The target is a bacterial cytidine deaminase.

Target sequence: MQLRDELRNESNDGTRSESAASSGAELIGLALRMREVAYAPYSRYHVGAAIRTGSGEIFGGCNVENASYGLCNCAERTAVFSAVAAGERVVTEVAVATDDGGSPCGACRQVLAEFAPRDGSPLRIVLLNKIGVVVRETTIAELLPLAFNLPA

Starting binder sequence: NLEEEYENLSEEERERLAREGEEAAAEYDKEEMHILLYESYLYYKKENPNLSDEEAIEEFRRLILLTLEYAGIDADVTVEDLKEIFEEARQ

Predicted complex (target, then binder):
Amino acid sequence: MQLRDELRNESNDGTRSESAASSGAELIGLALRMREVAYAPYSRYHVGAAIRTGSGEIFGGCNVENASYGLCNCAERTAVFSAVAAGERVVTEVAVATDDGGSPCGACRQVLAEFAPRDGSPLRIVLLNKIGVVVRETTIAELLPLAFNLPA
Amino acid sequence: NLEEEYENLSEEERERLAREGEEAAAEYDKEEMHILLYESYLYYKKENPNLSDEEAIEEFRRLILLTLEYAGIDADVTVEDLKEIFEEARQ
């Protein structure tokens, strides 16, 4: 059961907008579910991520650790890889669920920046704690200003 | 034995017990969420030790409102709402 469902029951009789905000709840929910299936036996720090692409599709990922630390993959990267394998090339929104709402690591910021929209619209990032409370809204441009780029 | 007792009930009695079971499960889920929300608040306070209790619950309220806004839920949550939830979670 998610925080959203409980608080919805305590508000008015369910009259609400079903716009892009309903879509935000789906993104949060997937990030939380991905966190539950993370493979993190070494750190015990479970991370889930969900991304929305330019087509509106949503992709999930969880962190996958390895005994050789250089082979670990973060949840954000895992989600991006799935989206790219499905033919997606632009990420517009990311939800990341951790115990406390921690920020993406530097490598994951660079991976996300590679797929940010090129039309100037933001890649939005929502950081969640383990019960789905949003602790921060930000953008990839704020997290990685002057990102490394190469000409295509 | 509970299975044997259930089989001896009338159709109306079985339907009533099923309804009561569904209501109890929904109340348990709500109670569990209240406990988790309270634990999240306690964790927030632990990570922000310089805030007074009044400041901490007000800041936590802002985080809850942000969460609702992102999820598209048009609801107001007051400090008193949170205190009531936390008191119920403490039992």

All structures and binding outcomes described here are computational predictions, and none has been measured.

## Mutant 1: M33Y

The binder's Met33, in helix 3, lay against Gln2, Leu3 and Glu6 at the target's amino terminus. With tyrosine in its place, the modelled interface improved, and M33Y became the incumbent.

Tyr33 touched the target's Leu3, Arg4 and Ile131, and the binder shifted, bringing its Leu37 onto Ile131, Leu68 onto Leu3 and Ala71 onto Ala25. The broad ring may have helped by bridging the target's terminus and the hydrophobic Ile131 loop.

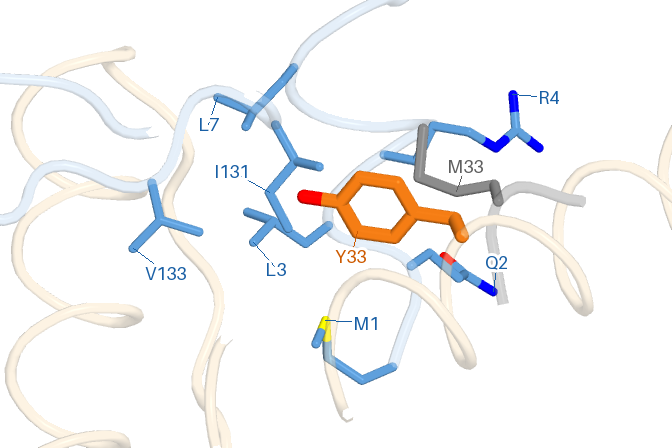
M33Y near the target's Leu3, Arg4 and Ile131, with the old side chain in gray, the new one in orange and target residues in blue. Dashes in these pictures mark polar contacts in a single prediction; a bond that most other predictions lack is treated as absent in the text.

## Mutant 2: Y43H, L68M, L82G

In the incumbent, Tyr43 rested on the target's Asp100 and hydrogen-bonded to it, Leu68 touched the target's Leu3, and Leu82 made no lasting contact. Changing all three was predicted to diminish binding sharply.

The mutant could not be placed reliably on the target. Histidine may be too short to reach Asp100, and glycine could have weakened helix 5, but the effects cannot be separated.

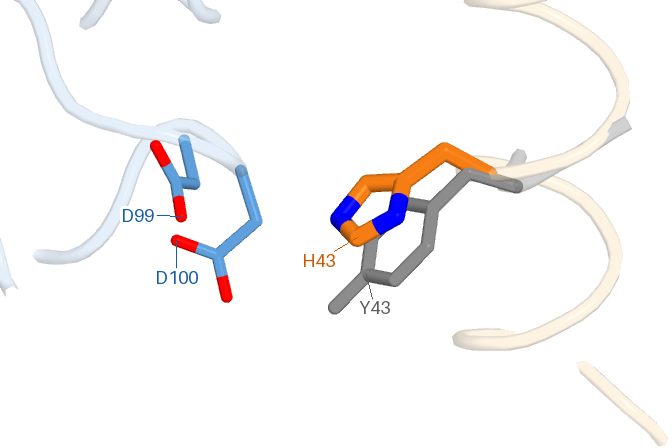
Y43H beside the target's Asp99 and Asp100.

## Mutant 3: L63N, G72W

Leu63, in the binder's helix 4, sat against the target's Val135, while Gly72, in the following loop, grazed the target's Glu18 and Ser22. The mutant ranked far worse than the incumbent.

No dependable binding pose emerged. Asparagine is a poor partner for a hydrophobic valine, and tryptophan is a lot to fit where glycine was, so either could be responsible.

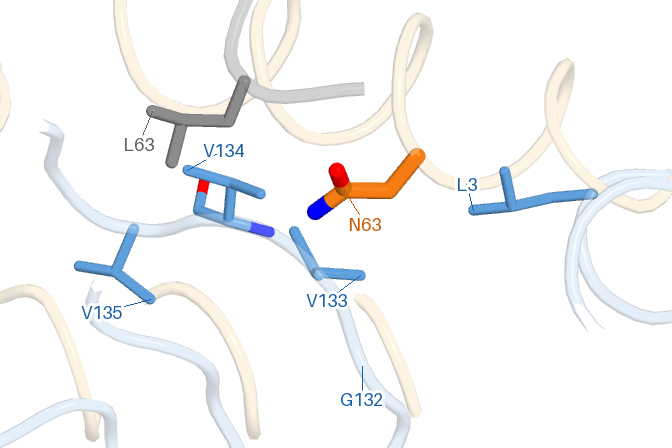
L63N, overlaid on the incumbent's pose, near the target's Val133, Val134 and Val135.

## Mutant 4: L36R, L37I

These neighboring leucines in helix 3 both touched the target's Ile131, and Leu37 also reached its Met1. The predicted effect of replacing them was negative.

The binder's position became uncertain. Arginine would put a charge next to a hydrophobic side chain, while isoleucine branches closer to the backbone than leucine and is less at home in a helix. Neither was tested alone.

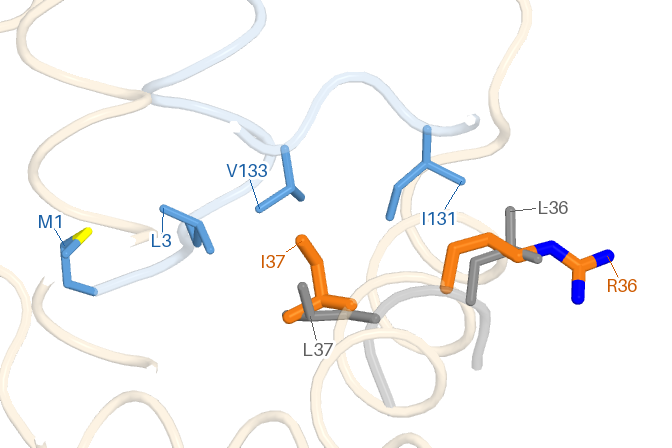
L36R and L37I near the target's Met1, Leu3 and Ile131.

## Mutant 5: Y33N, S40T, L65K

Tyr33 contacted the target's Leu3, Arg4 and Ile131, Ser40 only brushed its Asn129 and Ile131, and Leu65 had no regular partner. Together the changes were predicted to be harmless but no real help, so the incumbent stayed.

Asn33 merely grazed the target's Asp5, and Lys65 remained off the interface, but Thr40 hydrogen-bonded to Asn129 and touched Val133. As the pose moved, the binder's Tyr70 gained a backbone hydrogen bond with Ala25, Ala71 traded Ala25 for Leu7, and Leu37 left Ile131. Gains and losses may have cancelled, and a ring at position 33 was evidently dispensable in this combination.

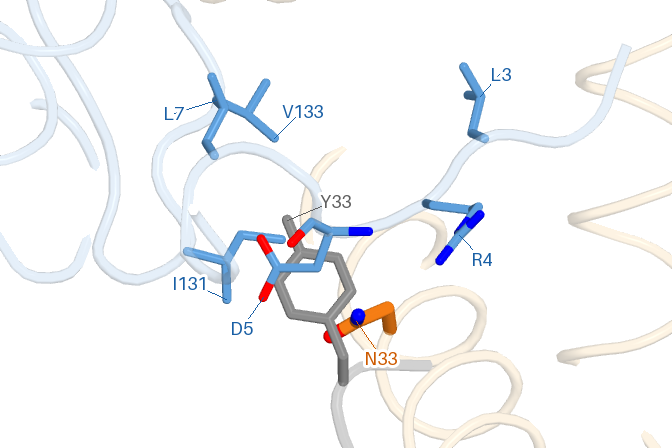
Y33N near the target's Leu3, Arg4, Asp5 and Ile131.

## Mutant 6: Y33A, I73K

This pair removed the Tyr33 ring from the target's Leu3, Arg4 and Ile131, and replaced Ile73, a loop residue touching the target's Glu6. The mutant ranked worse.

Lysine might have paired with that glutamate, but the complex was too uncertain to show it. Alanine gave up most of the side chain at position 33, perhaps with nothing to compensate as in mutant 5.

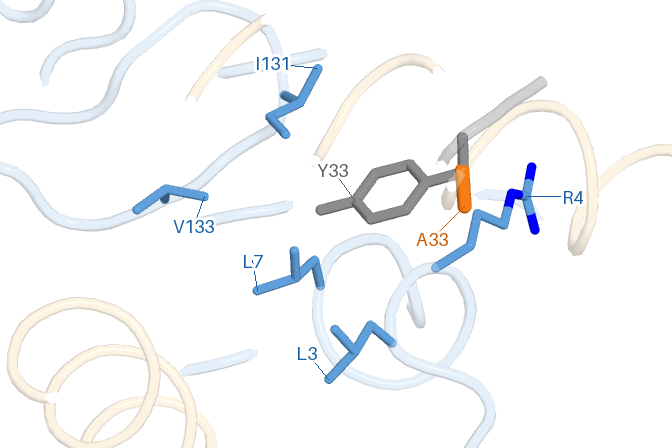
Y33A near the target's Leu3, Arg4 and Ile131.

## Mutant 7: Y33W, L37W

Tyr33 and Leu37, a helical turn apart, shared the target's Ile131, with Tyr33 also on Leu3 and Arg4 and Leu37 on Met1. When both became tryptophan, the modelled interface deteriorated.

Trp33 kept Leu3 and Arg4, and Trp37 touched Leu3, but neither held Ile131. The binder's Glu32 gained a salt bridge with Arg4, while its Asp29 came near the like-charged Asp5. The two large rings may have been too bulky to settle against the Ile131 loop.

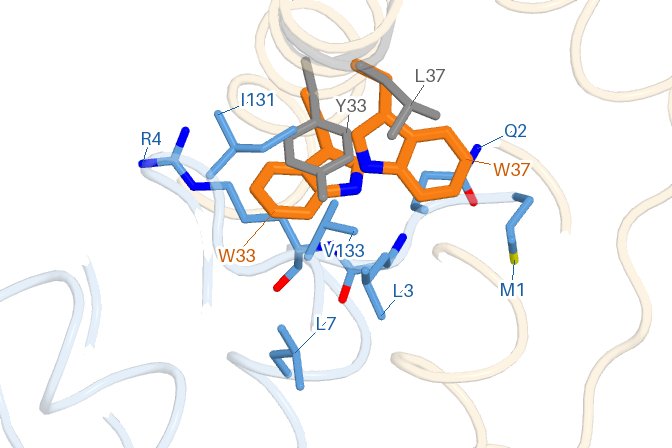
Y33W and L37W near the target's Leu3, Arg4 and Ile131.

## Mutant 8: D29E, L36Y

Asp29, in the binder's helix 2, made glancing contact with the target's Arg4, and Leu36 leaned on its Ile131. The changes were predicted to be harmful.

Glu29 found no stable partner, while Tyr36 still touched Ile131. Leucine may fit that spot more snugly, or the weak contact with Arg4 may have mattered, but the contacts do not settle it.

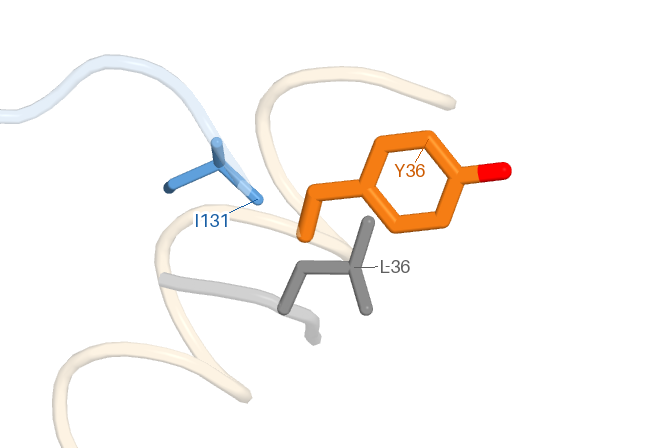
L36Y beside the target's Ile131.

## Mutant 9: Y33H, L82I

Tyr33, the contact for the target's Leu3, Arg4 and Ile131, was changed along with Leu82, which sat off the interface in helix 5. The predicted effect was negative.

There was no trustworthy pose to inspect. Histidine offers less hydrophobic surface than tyrosine, but polar asparagine had been tolerated in other company, and Ile82 might have disturbed the binder's own packing.

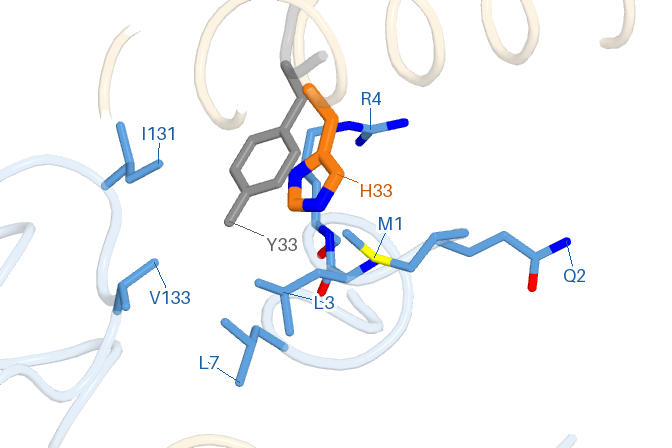
Y33H, overlaid on the incumbent's pose, near the target's Leu3, Arg4 and Ile131.

## Mutant 10: G72L

Gly72, in the loop after helix 4, lightly touched the target's Glu18 and Ser22. Leucine there was predicted to diminish binding.

Leu72 only skimmed the target's Ala21, and the binder's Ile64 lost its contact with Val133. Glycine can adopt backbone angles that strain other residues, so this turn may need it. That would also fit the result with tryptophan in mutant 3.

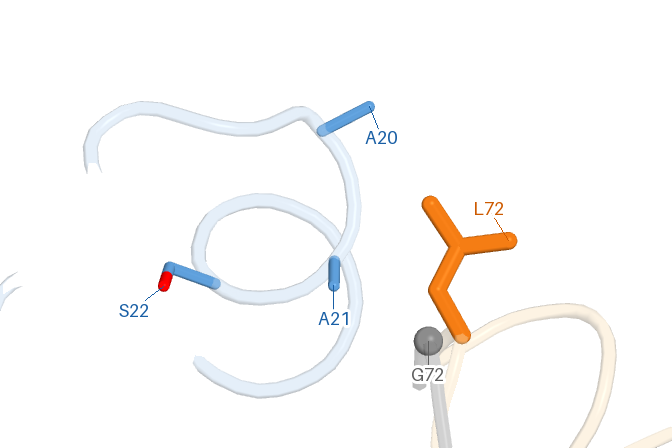
G72L near the target's Ala20, Ala21 and Ser22.

## Mutant 11: L66Q

From helix 4, Leu66 lay against the target's Val134 and Glu137. With glutamine as the only change, the modelled interface deteriorated severely.

The binder no longer had a well-defined place on the target. Glutamine is similar in size but ends in a polar amide, which suggests that hydrophobic cover for Val134 mattered more than any hydrogen bond on offer from Glu137.

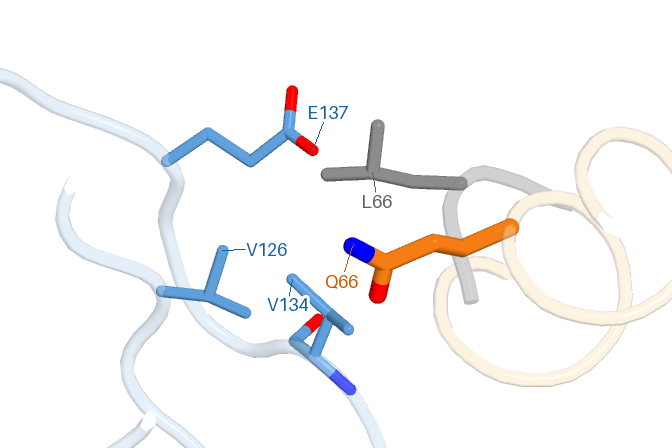
L66Q, overlaid on the incumbent's pose, near the target's Val126, Val134 and Glu137.

## Mutant 12: E7R, L17V, E27H

Glu7 in helix 1 and Leu17 and Glu27 in helix 2 had no consistent contact with the target. This mutant ranked better and became the incumbent, carrying all three changes forward with M33Y.

His27 touched the target's Gln2, while Arg7 and Val17 stayed clear. The pose shifted, putting the binder's Leu68 against Arg4 and its Ile73 against Met1. The benefit may have come from a closer fit to the target's amino terminus, though no single change can be credited.

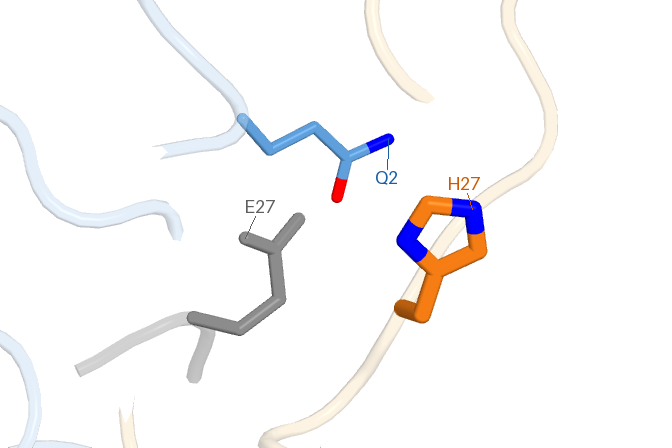
E27H beside the target's Gln2, with the previous binder overlaid on the new pose.

## Mutant 13: I35P, D81E

Neither Ile35, early in helix 3, nor Asp81, in helix 5, had a steady partner on the target. The pair was predicted to boost binding greatly, and both changes joined the incumbent.

Pro35 and Glu81 made no lasting contact either, but the pose moved. The binder's Leu9 settled on the target's Leu30 and Ile58, and its Arg14 formed a salt bridge with Glu26. Meanwhile Tyr28 and Tyr33 let go of the target's Gln2, and Lys30 left Glu6.

Proline restricts the backbone and may have reshaped the start of helix 3, helping the binder exchange a probably flexible terminus for a folded surface. Its effect was not separated from that of D81E.

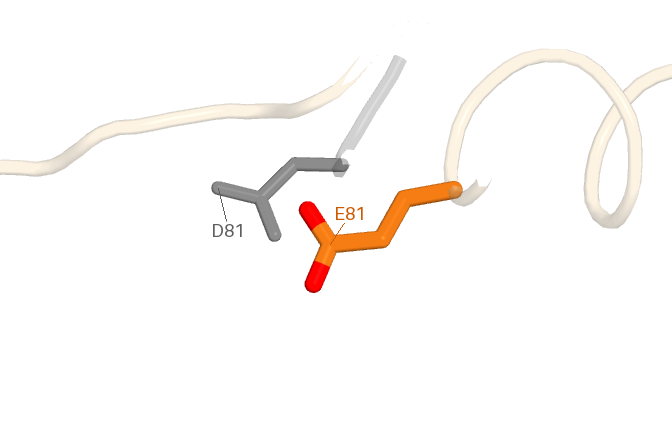
D81E, with no target residue close enough to be drawn.

## Mutant 14: Y33M, Y43E

By now Tyr33 had no steady contact with the target, while Tyr43 still rested on its Asp100. The predicted effect of changing both was strongly negative.

Met33 stayed off the interface, and Glu43 only brushed the target's Asp99 and Lys130. In the shifted pose, the binder's Glu47 approached Asp100, Arg14 lost its hydrogen bond to the Gly56 backbone, and Glu20 lost its salt bridge with Arg33. Repulsion from the acidic loop is a plausible cause, although Y33M may have contributed.

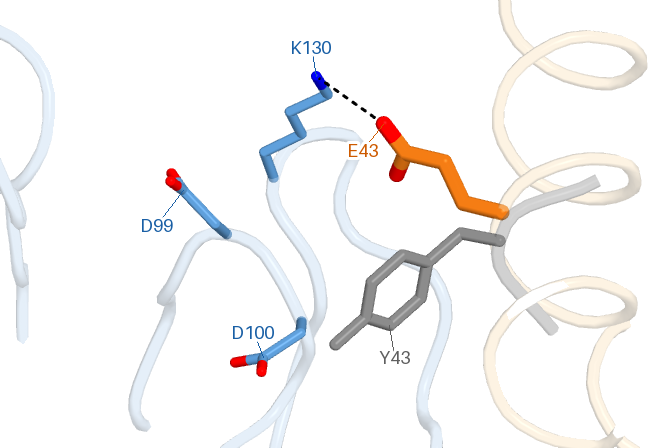
Y43E near the target's Asp99, Asp100 and Lys130.

## Mutant 15: Y33M, H34W, E69R

None of these binder residues, Tyr33 and His34 in helix 3 and Glu69 in helix 4, regularly touched the target. The mutant ranked far worse.

The replacements also stayed clear, yet the binder moved. Its Ile64 gained the target's Val133, but Leu9 lost Leu30 and Ile58, and Arg14 lost Glu26. Those losses probably mattered, though the contacts do not reveal what triggered them. Y33M was shared with mutant 14, so Tyr33 may have had an indirect role.

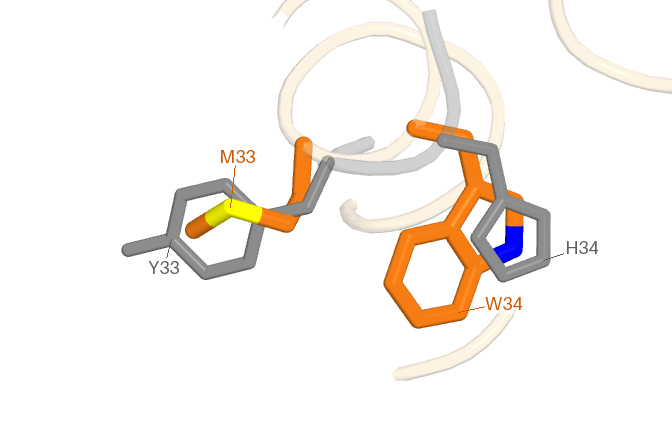
H34W and Y33M, with no target residue close enough to be drawn.

## Mutant 16: T67F

Thr67, in helix 4, nestled against the target's Val133 and Val134 and hydrogen-bonded to the Val134 backbone. Phenylalanine was predicted to be very harmful.

No convincing complex was found. The ring has no hydroxyl to make that bond, and it is probably too large for a spot so close to the target's main chain.

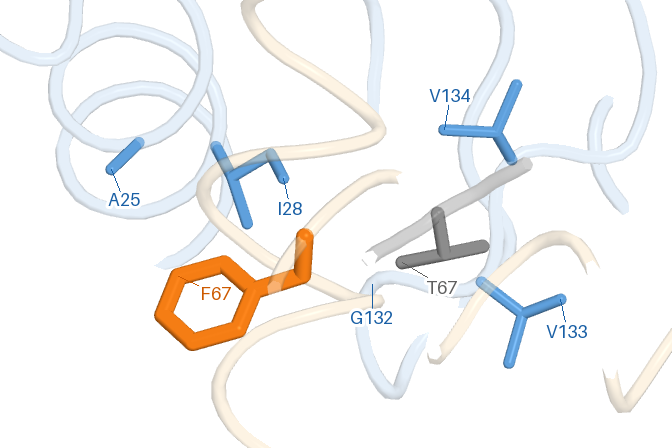
T67F, overlaid on the incumbent's pose, near the target's Ile28, Val133 and Val134.

## Mutant 17: E59M

Glu59, also in helix 4, had no persistent contact with the target. With methionine there, the mutant ranked far worse, and the incumbent was kept.

The binder's placement became unreliable, which the contacts do not explain. The glutamate may have supported the binder's own helix or charge balance.

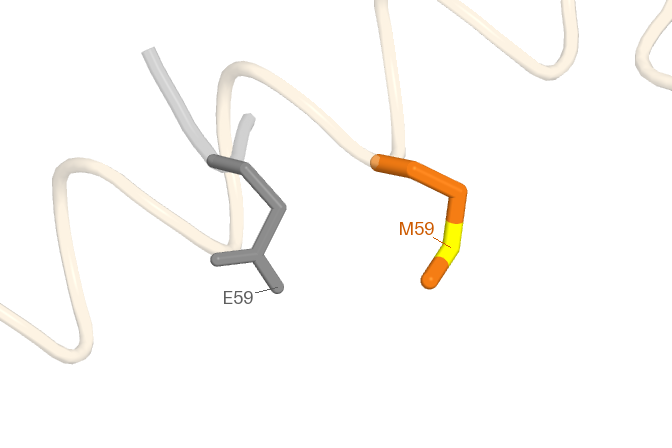
E59M, overlaid on the incumbent's pose, with no target residue close enough to be drawn.

## What this target wants

The best design was mutant 13, which carried E7R, L17V, E27H, M33Y, I35P and D81E. It ranked far better than the starting binder, and its interface was predicted with confidence.

Final binder sequence: NLEEEYRNLSEEERERVAREGEEAAAHYDKEEYHPLLYESYLYYKKENPNLSDEEAIEEFRRLILLTLEYAGIDADVTVEELKEIFEEARQ

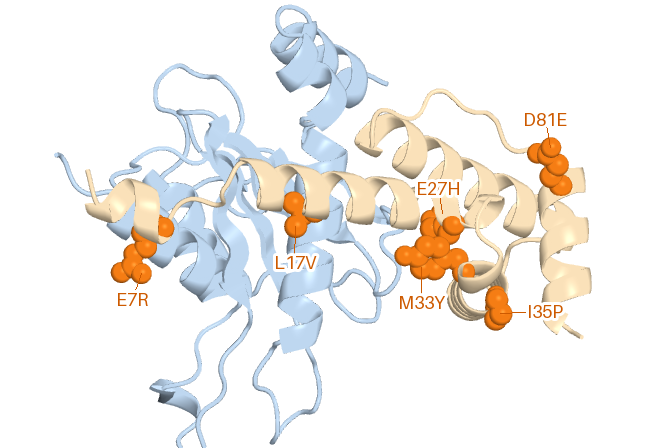
The final complex, with the target in pale blue, the binder in pale orange and the side chains that differ from the start as orange spheres.

The predictions favor a binder whose helix 4 lies along the target from Val133 to Glu137. Single changes gave the clearest evidence here: position 66 preferred hydrophobic leucine over Val134, and position 67 preferred a small threonine that could bond to the backbone. Leu63 covered Val135, while Tyr70, never changed, lay among Gly24, Ile28, Val126 and Val134 and hydrogen-bonded to Glu93.

On helix 3, they favor hydrophobic Leu36 against the target's Ile131, a small hydroxyl side chain at position 40 for Asn129, and tyrosine at 43 beside Asp100, although these positions were only changed in combination. His27, from helix 2, added cover for Ile131 and Val133.

The largest predicted gain came as the binder engaged a further patch. In the final design, hydrophobic Leu9 and Val17 met the target's Leu30, with Leu9 also on Ile58. Positive Arg14 paired with Glu26 and Glu57, and negative Glu20 with Arg33, though Arg14 and Arg16 also sat near the target's like-charged Arg52 and Arg33.

The predictions argue against polar residues on the valine patch, a bulky ring at 67, replacing Gly72 with a large side chain and, less certainly, added negative charge near Asp100. They also favor keeping Glu59, Pro35 and Glu81, since changes away from the interface accompanied some of the largest swings in predicted binding.